# Changing a minibinder against a Gins51 C-terminal domain-containing protein

The target is the Gins51 C-terminal domain-containing protein from Candidatus Woesearchaeota archaeon.

Target sequence: MTTILINYETIYESLRREKFRKELQLLDKDFIKNVVKYLKEKEEIIISQKQKGGTFSKEVEKTENELLNTKKMIKELYEKRESKIMNLALISSRGSQSAEDIKVMLEEEKSLYESLIEPLNSHKKKLLDNLLNGFNSSKEADKPEDIKIDEKEGKKSLIRFLQPIPKFVAEDLNIYGPFDEEDIGFIPEKSAEVLITKNKAEEIKTNESKKNN

Starting binder sequence: NVEELLEAGEEAAEEAYEEAENEDDIKYGIDFFWQYLGQLYDKGKITKEEMKEVKKITKKKVDELIEKLKKENQ

Folding the sequences together gives this model.
Amino acid sequence: MTTILINYETIYESLRREKFRKELQLLDKDFIKNVVKYLKEKEEIIISQKQKGGTFSKEVEKTENELLNTKKMIKELYEKRESKIMNLALISSRGSQSAEDIKVMLEEEKSLYESLIEPLNSHKKKLLDNLLNGFNSSKEADKPEDIKIDEKEGKKSLIRFLQPIPKFVAEDLNIYGPFDEEDIGFIPEKSAEVLITKNKAEEIKTNESKKNN
Amino acid sequence: NVEELLEAGEEAAEEAYEEAENEDDIKYGIDFFWQYLGQLYDKGKITKEEMKEVKKITKKKVDELIEKLKKENQ
Repeated sequence: MTTILINYETIYESLRREKFRKELQLLDKDFIKNVVKYLKEKEEIIISQKQKGGTFSKEVEKTENELLNTKKMIKELYEKRESKIMNLALISSRGSQSAEDIKVMLEEEKSLYESLIEPLNSHKKKLLDNLLNGFNSSKEADKPEDIKIDEKEGKKSLIRFLQPIPKFVAEDLNIYGPFDEEDIGFIPEKSAEVLITKNKAEEIKTNESKKNN
Repeated sequence: NVEELLEAGEEAAEEAYEEAENEDDIKYGIDFFWQYLGQLYDKGKITKEEMKEVKKITKKKVDELIEKLKKENQ
């Protein structure tokens, strides 16, 4: 039986693990669905208790307090995980990834993680590159300005790994990996093309391929 | 087991203290742990004697932290 029961004590234990461990903690794949179910069942119990013993019974008050505390724990769990996921996305946008941490994300959380990487990297390229190179660019003779090489050389691709890939140094001189099968990485385009050509990864379709809609 | 619950109780008490500005904040913070113990007992995962032992030791720690907070607020 692989179904995980969700109730007050299992939510408490999940929150405690998340608070006291640095890494993102494993949750059951159906965690969100089962939390929603538990909250609904608890509300139905409150309704039944009000019909049986009256709106102001001690039984109703106790169950309502338990529900309130459960919701507070869920909010705190969400916020703790959200903070860890945002930090992971930030680190990944800078070229470093931890495959173990990515594997424990819920599917809904992977969507957030993946959606954050490209904007963070794009903003870094706009601002950090201008800070480091725009001062020198004021002379106009410091590099080939019309070729748009920067856009092509800095481009990254979102790929899914089809097999384990050890740590490597990409053309941007950043270290990537290690990755396992089914990991997702945001990898410099030329390195990603090599991996795809060798059937070690596959490209994840992005808005760039659909830009001309 | 009781040892793990005693560790959890101490952690809960210390976290409640760290986040607290007054005695009532500590009592609020530890209430989540009291409910957790109660759920374990109600579902037969711990005995009444085990619950009483964990409550006793954890409450002693809570009372010590309340006194510590009061001295800090003088």

All structures and binding outcomes here come from computation rather than measurement.

## Trial 1: E11->D/Q35->P

With E11->D/Q35->P introduced into the starting binder, predicted affinity falls. D11, in the binder's first helix, keeps the salt bridge to target R16. P35, in the second, loses glutamine's hydrogen bonds to target Y8 and N69, a plausible cost, although the changes are not separated. The template, meaning the best design so far, remains the starting sequence.

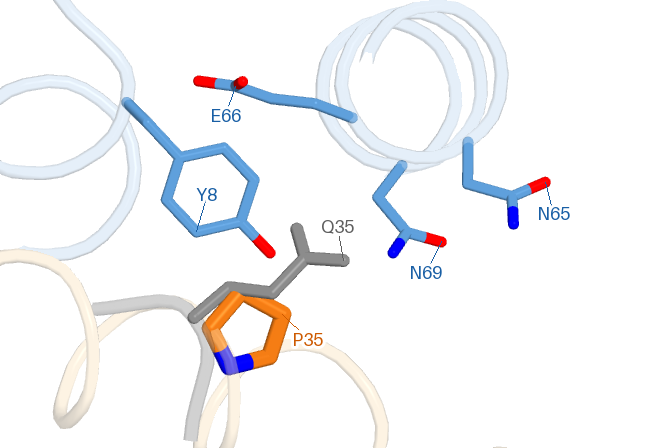
Q35->P, with the old side chain gray, the new one orange, and target Y8, N65, E66 and N69 blue. The close-ups each come from a single predicted structure, whose polar contacts are dashed; the text follows the consensus of the predictions, so the two can differ.

## Trial 2: Q39->F

When Q39->F is introduced into the template, predicted binding weakens. This second-helix position still lies against target Y8, but gives up its hydrogen bond to target E66 and its contact with target E9. In this setting, the ring's packing against target E66 apparently does not compensate.

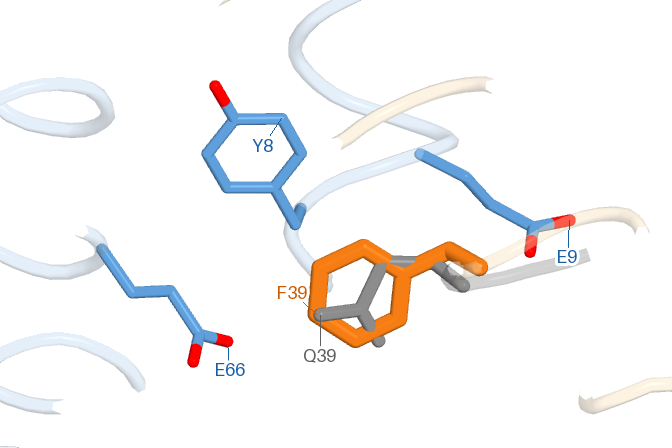
Q39->F beside target Y8, E9 and E66.

## Trial 3: F32->W

As a variant of the template, F32->W is predicted to be a far weaker binder. F32, on the second helix, nestles among target Y12, N69, K72 and M73. Tryptophan may be too large for that space, but the variant cannot be placed reliably, so crowding is only an inference.

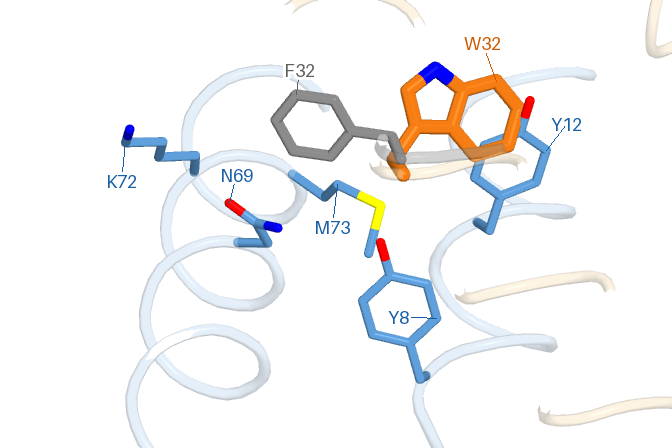
F32->W laid onto the earlier design's pose, with target Y8, Y12, N69, K72 and M73.

## Trial 4: E11->R

The E11->R variant is predicted to associate less readily than the template. Contact with target F20 survives, but the salt bridge to target R16 becomes a meeting of positive charges. Binder E15 switches its bridge from target K19 to R16, which seems insufficient to offset the repulsion.

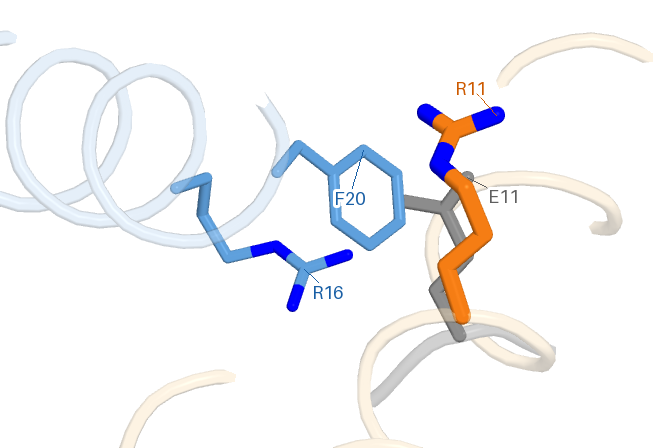
E11->R beside target R16 and F20.

## Trial 5: A8->Q/Y36->R

Relative to the template, A8->Q/Y36->R makes a far poorer predicted binder. Beforehand, binder A8 touches target R16, while binder Y36 lies across target E9, Y12 and E13 and hydrogen-bonds to the last. No dependable complex emerges for the variant. Losing the aromatic ring is a reasonable suspect, but either change could be responsible.

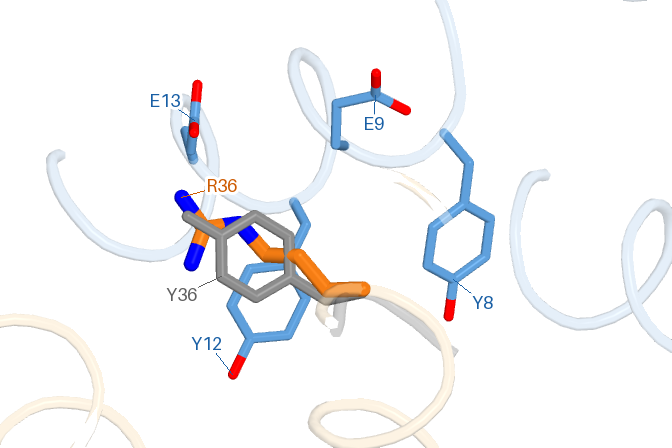
Y36->R laid onto the earlier design's pose, with target Y8, E9, Y12 and E13.

## Trial 6: E18->Q

Against the template, E18->Q is predicted to leave binding about the same. Neither side chain at this first-helix position makes lasting contact with the target, which probably explains why removing the charge matters little. The change is not kept.

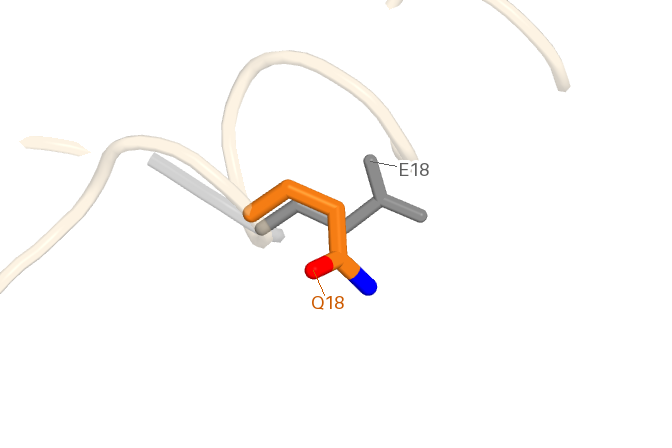
E18->Q, with no target residue near enough to draw.

## Trial 7: E15->L/F33->M

With E15->L/F33->M introduced, computed affinity falls. Binder L15 still touches target K19 but cannot form glutamate's salt bridge, while M33 takes over the contact with target Y12. Binder Y28, D31 and F32 also lose their original hydrogen bonds, so the cost may be spread across the interface.

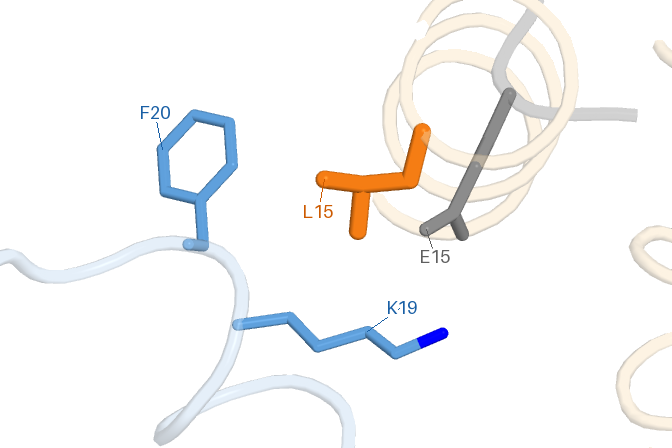
E15->L beside target K19 and F20.

## Trial 8: F33->M/Y36->N

When F33->M/Y36->N enters the template, predicted binding is greatly weakened. Both original rings rest against target Y12, and without them the binder's placement is uncertain. Flexible methionine and short, polar asparagine probably cannot supply the same surface, though their separate effects are unknown.

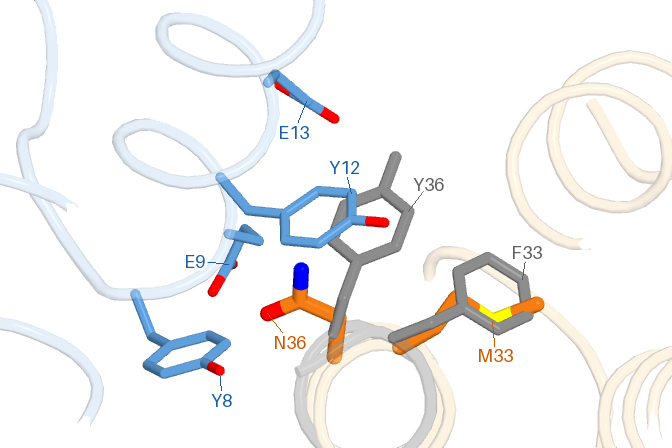
F33->M/Y36->N laid onto the earlier design's pose, with target Y8, E9, Y12 and E13.

## Trial 9: F32->P

As a variant of the template, F32->P is a stronger predicted binder. Proline keeps the backbone hydrogen bond to target Y8 and the packing against target N69 and M73, while releasing target Y12 and K72. Nearby, binder D31 gains a hydrogen bond to target N65, and binder Q35 settles against target E66 but loses its bond to target Y8.

Proline often disrupts helices, yet here its compact ring may let the helix sit more comfortably on the target. This variant becomes the template.

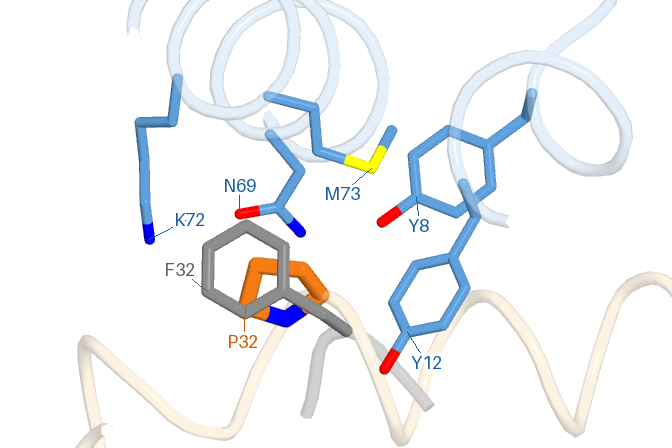
F32->P among target Y8, Y12, N69, K72 and M73.

## Trial 10: F33->L/Q35->K

The F33->L/Q35->K variant is predicted to associate far less readily than the template. It replaces both the ring against target Y12 and the glutamine that touches target Y8 and E66 and hydrogen-bonds to target N69. With no trustworthy bound structure, the contacts cannot show which loss matters more.

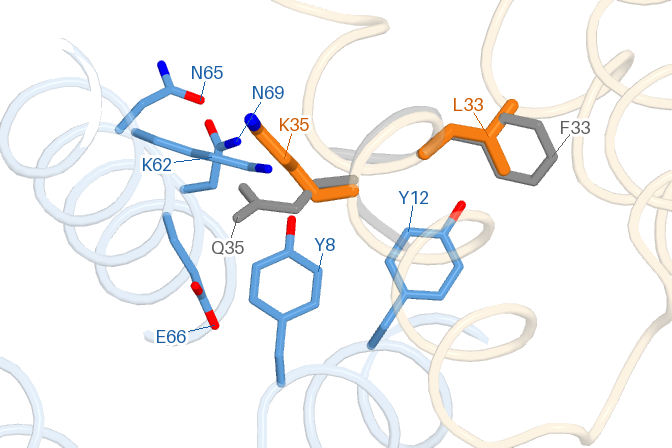
F33->L/Q35->K with target Y8, Y12, K62, N65, E66 and N69.

## Trial 11: D31->N

Relative to the template, D31->N makes a poorer predicted binder. Aspartate at this second-helix position hydrogen-bonds to target N65 and N69, whereas asparagine only grazes the latter. The side chains are similar in size, which suggests that the charged carboxylate is the better partner for these amides.

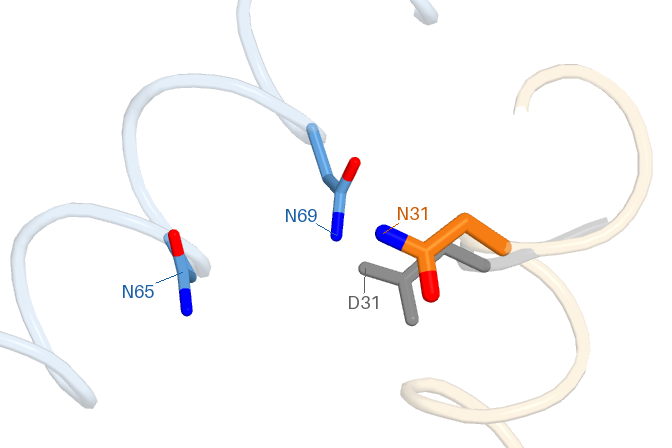
D31->N beside target N65 and N69.

## Trial 12: L40->Q

Against the template, L40->Q is predicted to leave binding essentially unchanged. Packing against target E9 gives way to a hydrogen bond with it, and binder K45 loses its own packing there. The exchange appears roughly even, and the template retains L40.

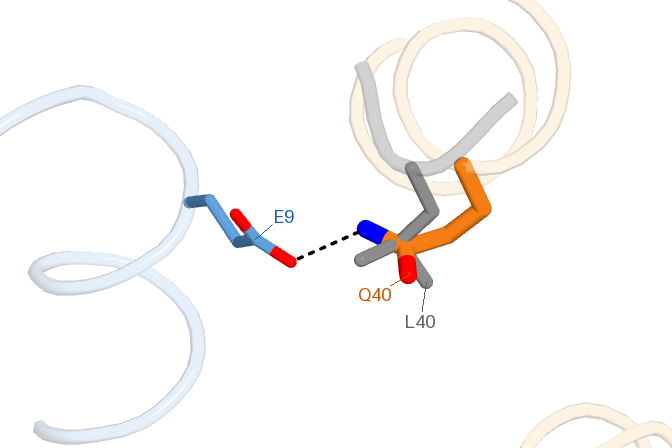
L40->Q beside target E9.

## Trial 13: E15->K/P32->S

With E15->K/P32->S introduced, predicted affinity falls sharply. Binder K15 loses the salt bridge to target K19 and touches target F20 instead. S32 preserves the backbone bond to target Y8 and contact with target M73, but trades target N69 for Y12. Charge reversal and loss of the proline ring may both contribute.

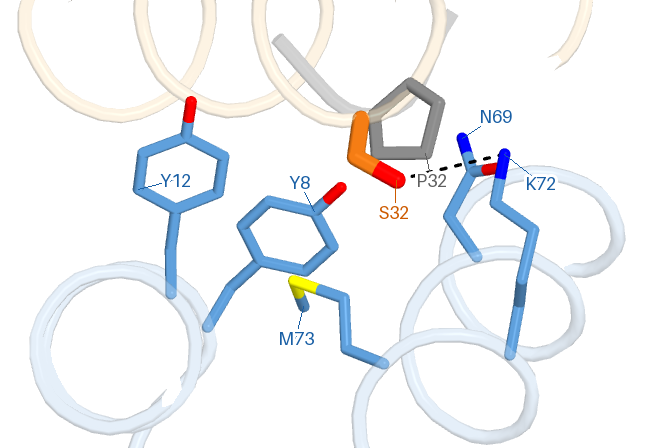
P32->S among target Y8, Y12, N69, K72 and M73.

## Trial 14: E15->R

When E15->R is introduced into the template, modelled binding is greatly weakened. The variant has no reliable placement, but it puts a positive charge where glutamate pairs with target K19. This single change supports the inference that losing the same salt bridge also hurts the leucine and lysine variants.

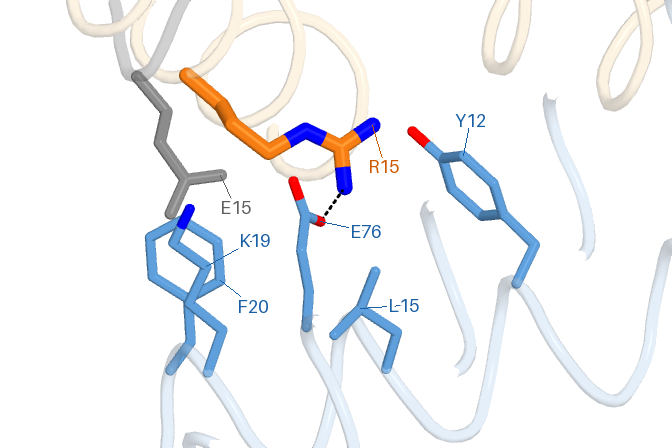
E15->R with target Y12, L15, K19, F20 and E76.

## Trial 15: E4->I/D31->S

As a variant of the template, E4->I/D31->S is a weaker predicted binder. Binder position 4 only brushes target R16 before and after. S31 holds the hydrogen bond to target N69 but loses the one to N65, making it the likelier cause, though it is not tested alone.

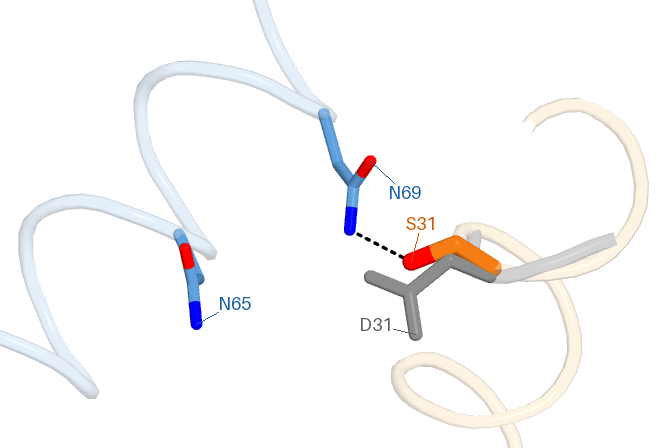
D31->S beside target N65 and N69.

## Trial 16: D31->T

The D31->T variant is expected to associate less readily than the template. Threonine hydrogen-bonds to target N69 and K72 instead of N65 and N69. Alongside asparagine and serine, it suggests that a neutral polar group does not adequately replace aspartate here.

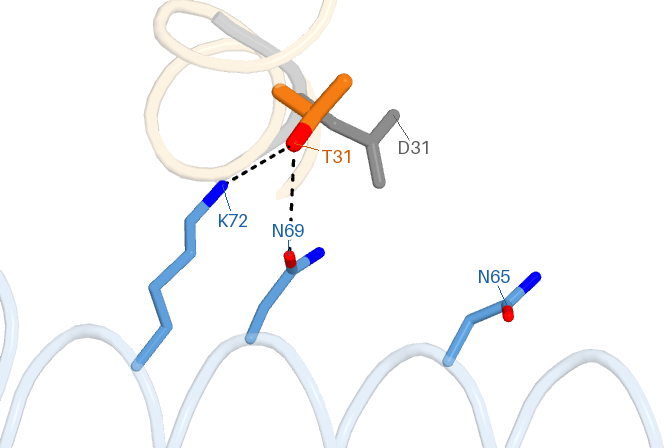
D31->T beside target N65, N69 and K72.

## Trial 17: A8->I/G29->S

Relative to the template, A8->I/G29->S makes a roughly equivalent predicted binder. Isoleucine touches target R16 as alanine does, and binder position 29 forms no persistent target contact either way. Binder P32 gains contact with target K72 without evident benefit, and neither change is kept.

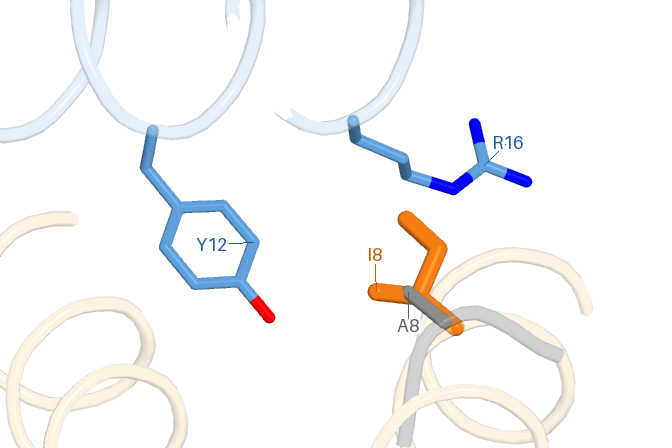
A8->I beside target Y12 and R16.

## Trial 18: Q35->Y/Q39->F

Against the template, Q35->Y/Q39->F is predicted to give a better binder. Y35 keeps the packing against target Y8 and E66, extends it to target N65, and hydrogen-bonds to that residue instead of target N69. One helical turn away, F39 gives up the bond to target E66 and spreads over target N7, Y8 and E9. Binder D42 gains a salt bridge to target K62, while binder K43 loses its bridge to target E9 and binder D31 its bond to target N65.

Q39->F alone lowers predicted affinity in trial 2, so its effect may depend on Y35, P32 or both. Alternatively, Y35 may supply the whole gain, but it is never tested alone. Both changes are carried forward.

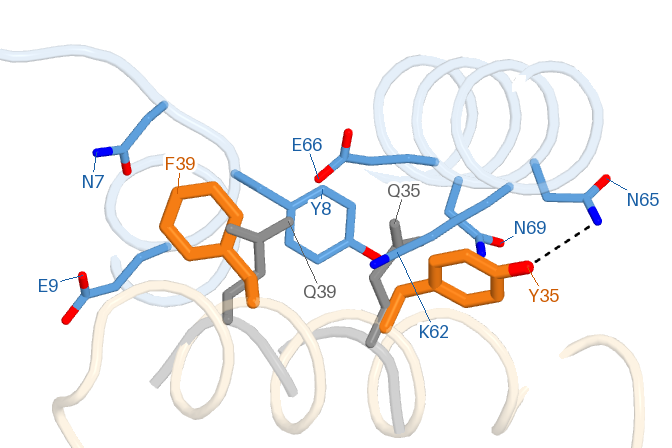
Q35->Y/Q39->F with target N7, Y8, E9, K62, N65, E66 and N69.

## The design with F32->P/Q35->Y/Q39->F

The best design overall carries F32->P/Q35->Y/Q39->F. It is predicted to bind far better than the starting sequence, and its interface is modelled with confidence.

Final binder sequence: NVEELLEAGEEAAEEAYEEAENEDDIKYGIDPFWYYLGFLYDKGKITKEEMKEVKKITKKKVDELIEKLKKENQ

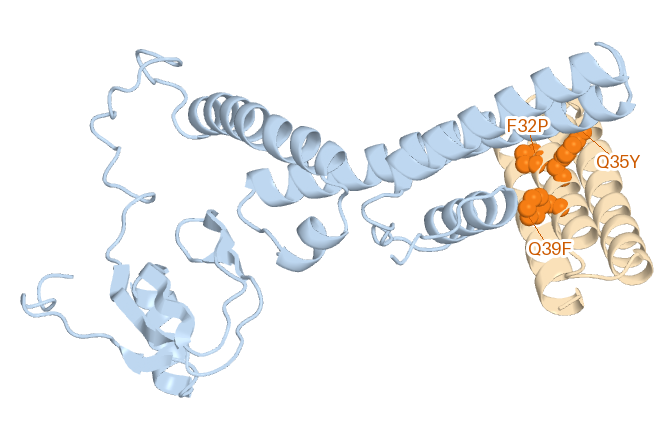
The whole final complex, with the target pale blue, the binder pale orange and the changed side chains as orange spheres.

## What this target wants from a binder

The predictions favor an interface carried mainly by the binder's second helix. Compact proline suits position 32, against target N69, K72 and M73. Y35 and F39 are favored as a pair around target Y8. The rings of F33 and Y36, against target Y12, appear worth preserving, although that evidence comes only from combined changes. Position 31 prefers aspartate, facing target N69.

On the first helix, the predictions favor glutamates at positions 11 and 15, opposite target R16 and K19. Binder positions 8, 18, 29 and 40 tolerate some variation without gain.

The computed outcomes argue against positive charges at binder positions 11 and 15, tryptophan at 32, neutral polar replacements at 31, and phenylalanine at 39 without the accompanying changes. Variants with proline or lysine at 35 also fare worse, each alongside another change, so proline's benefit at 32 should not be assumed elsewhere on the helix.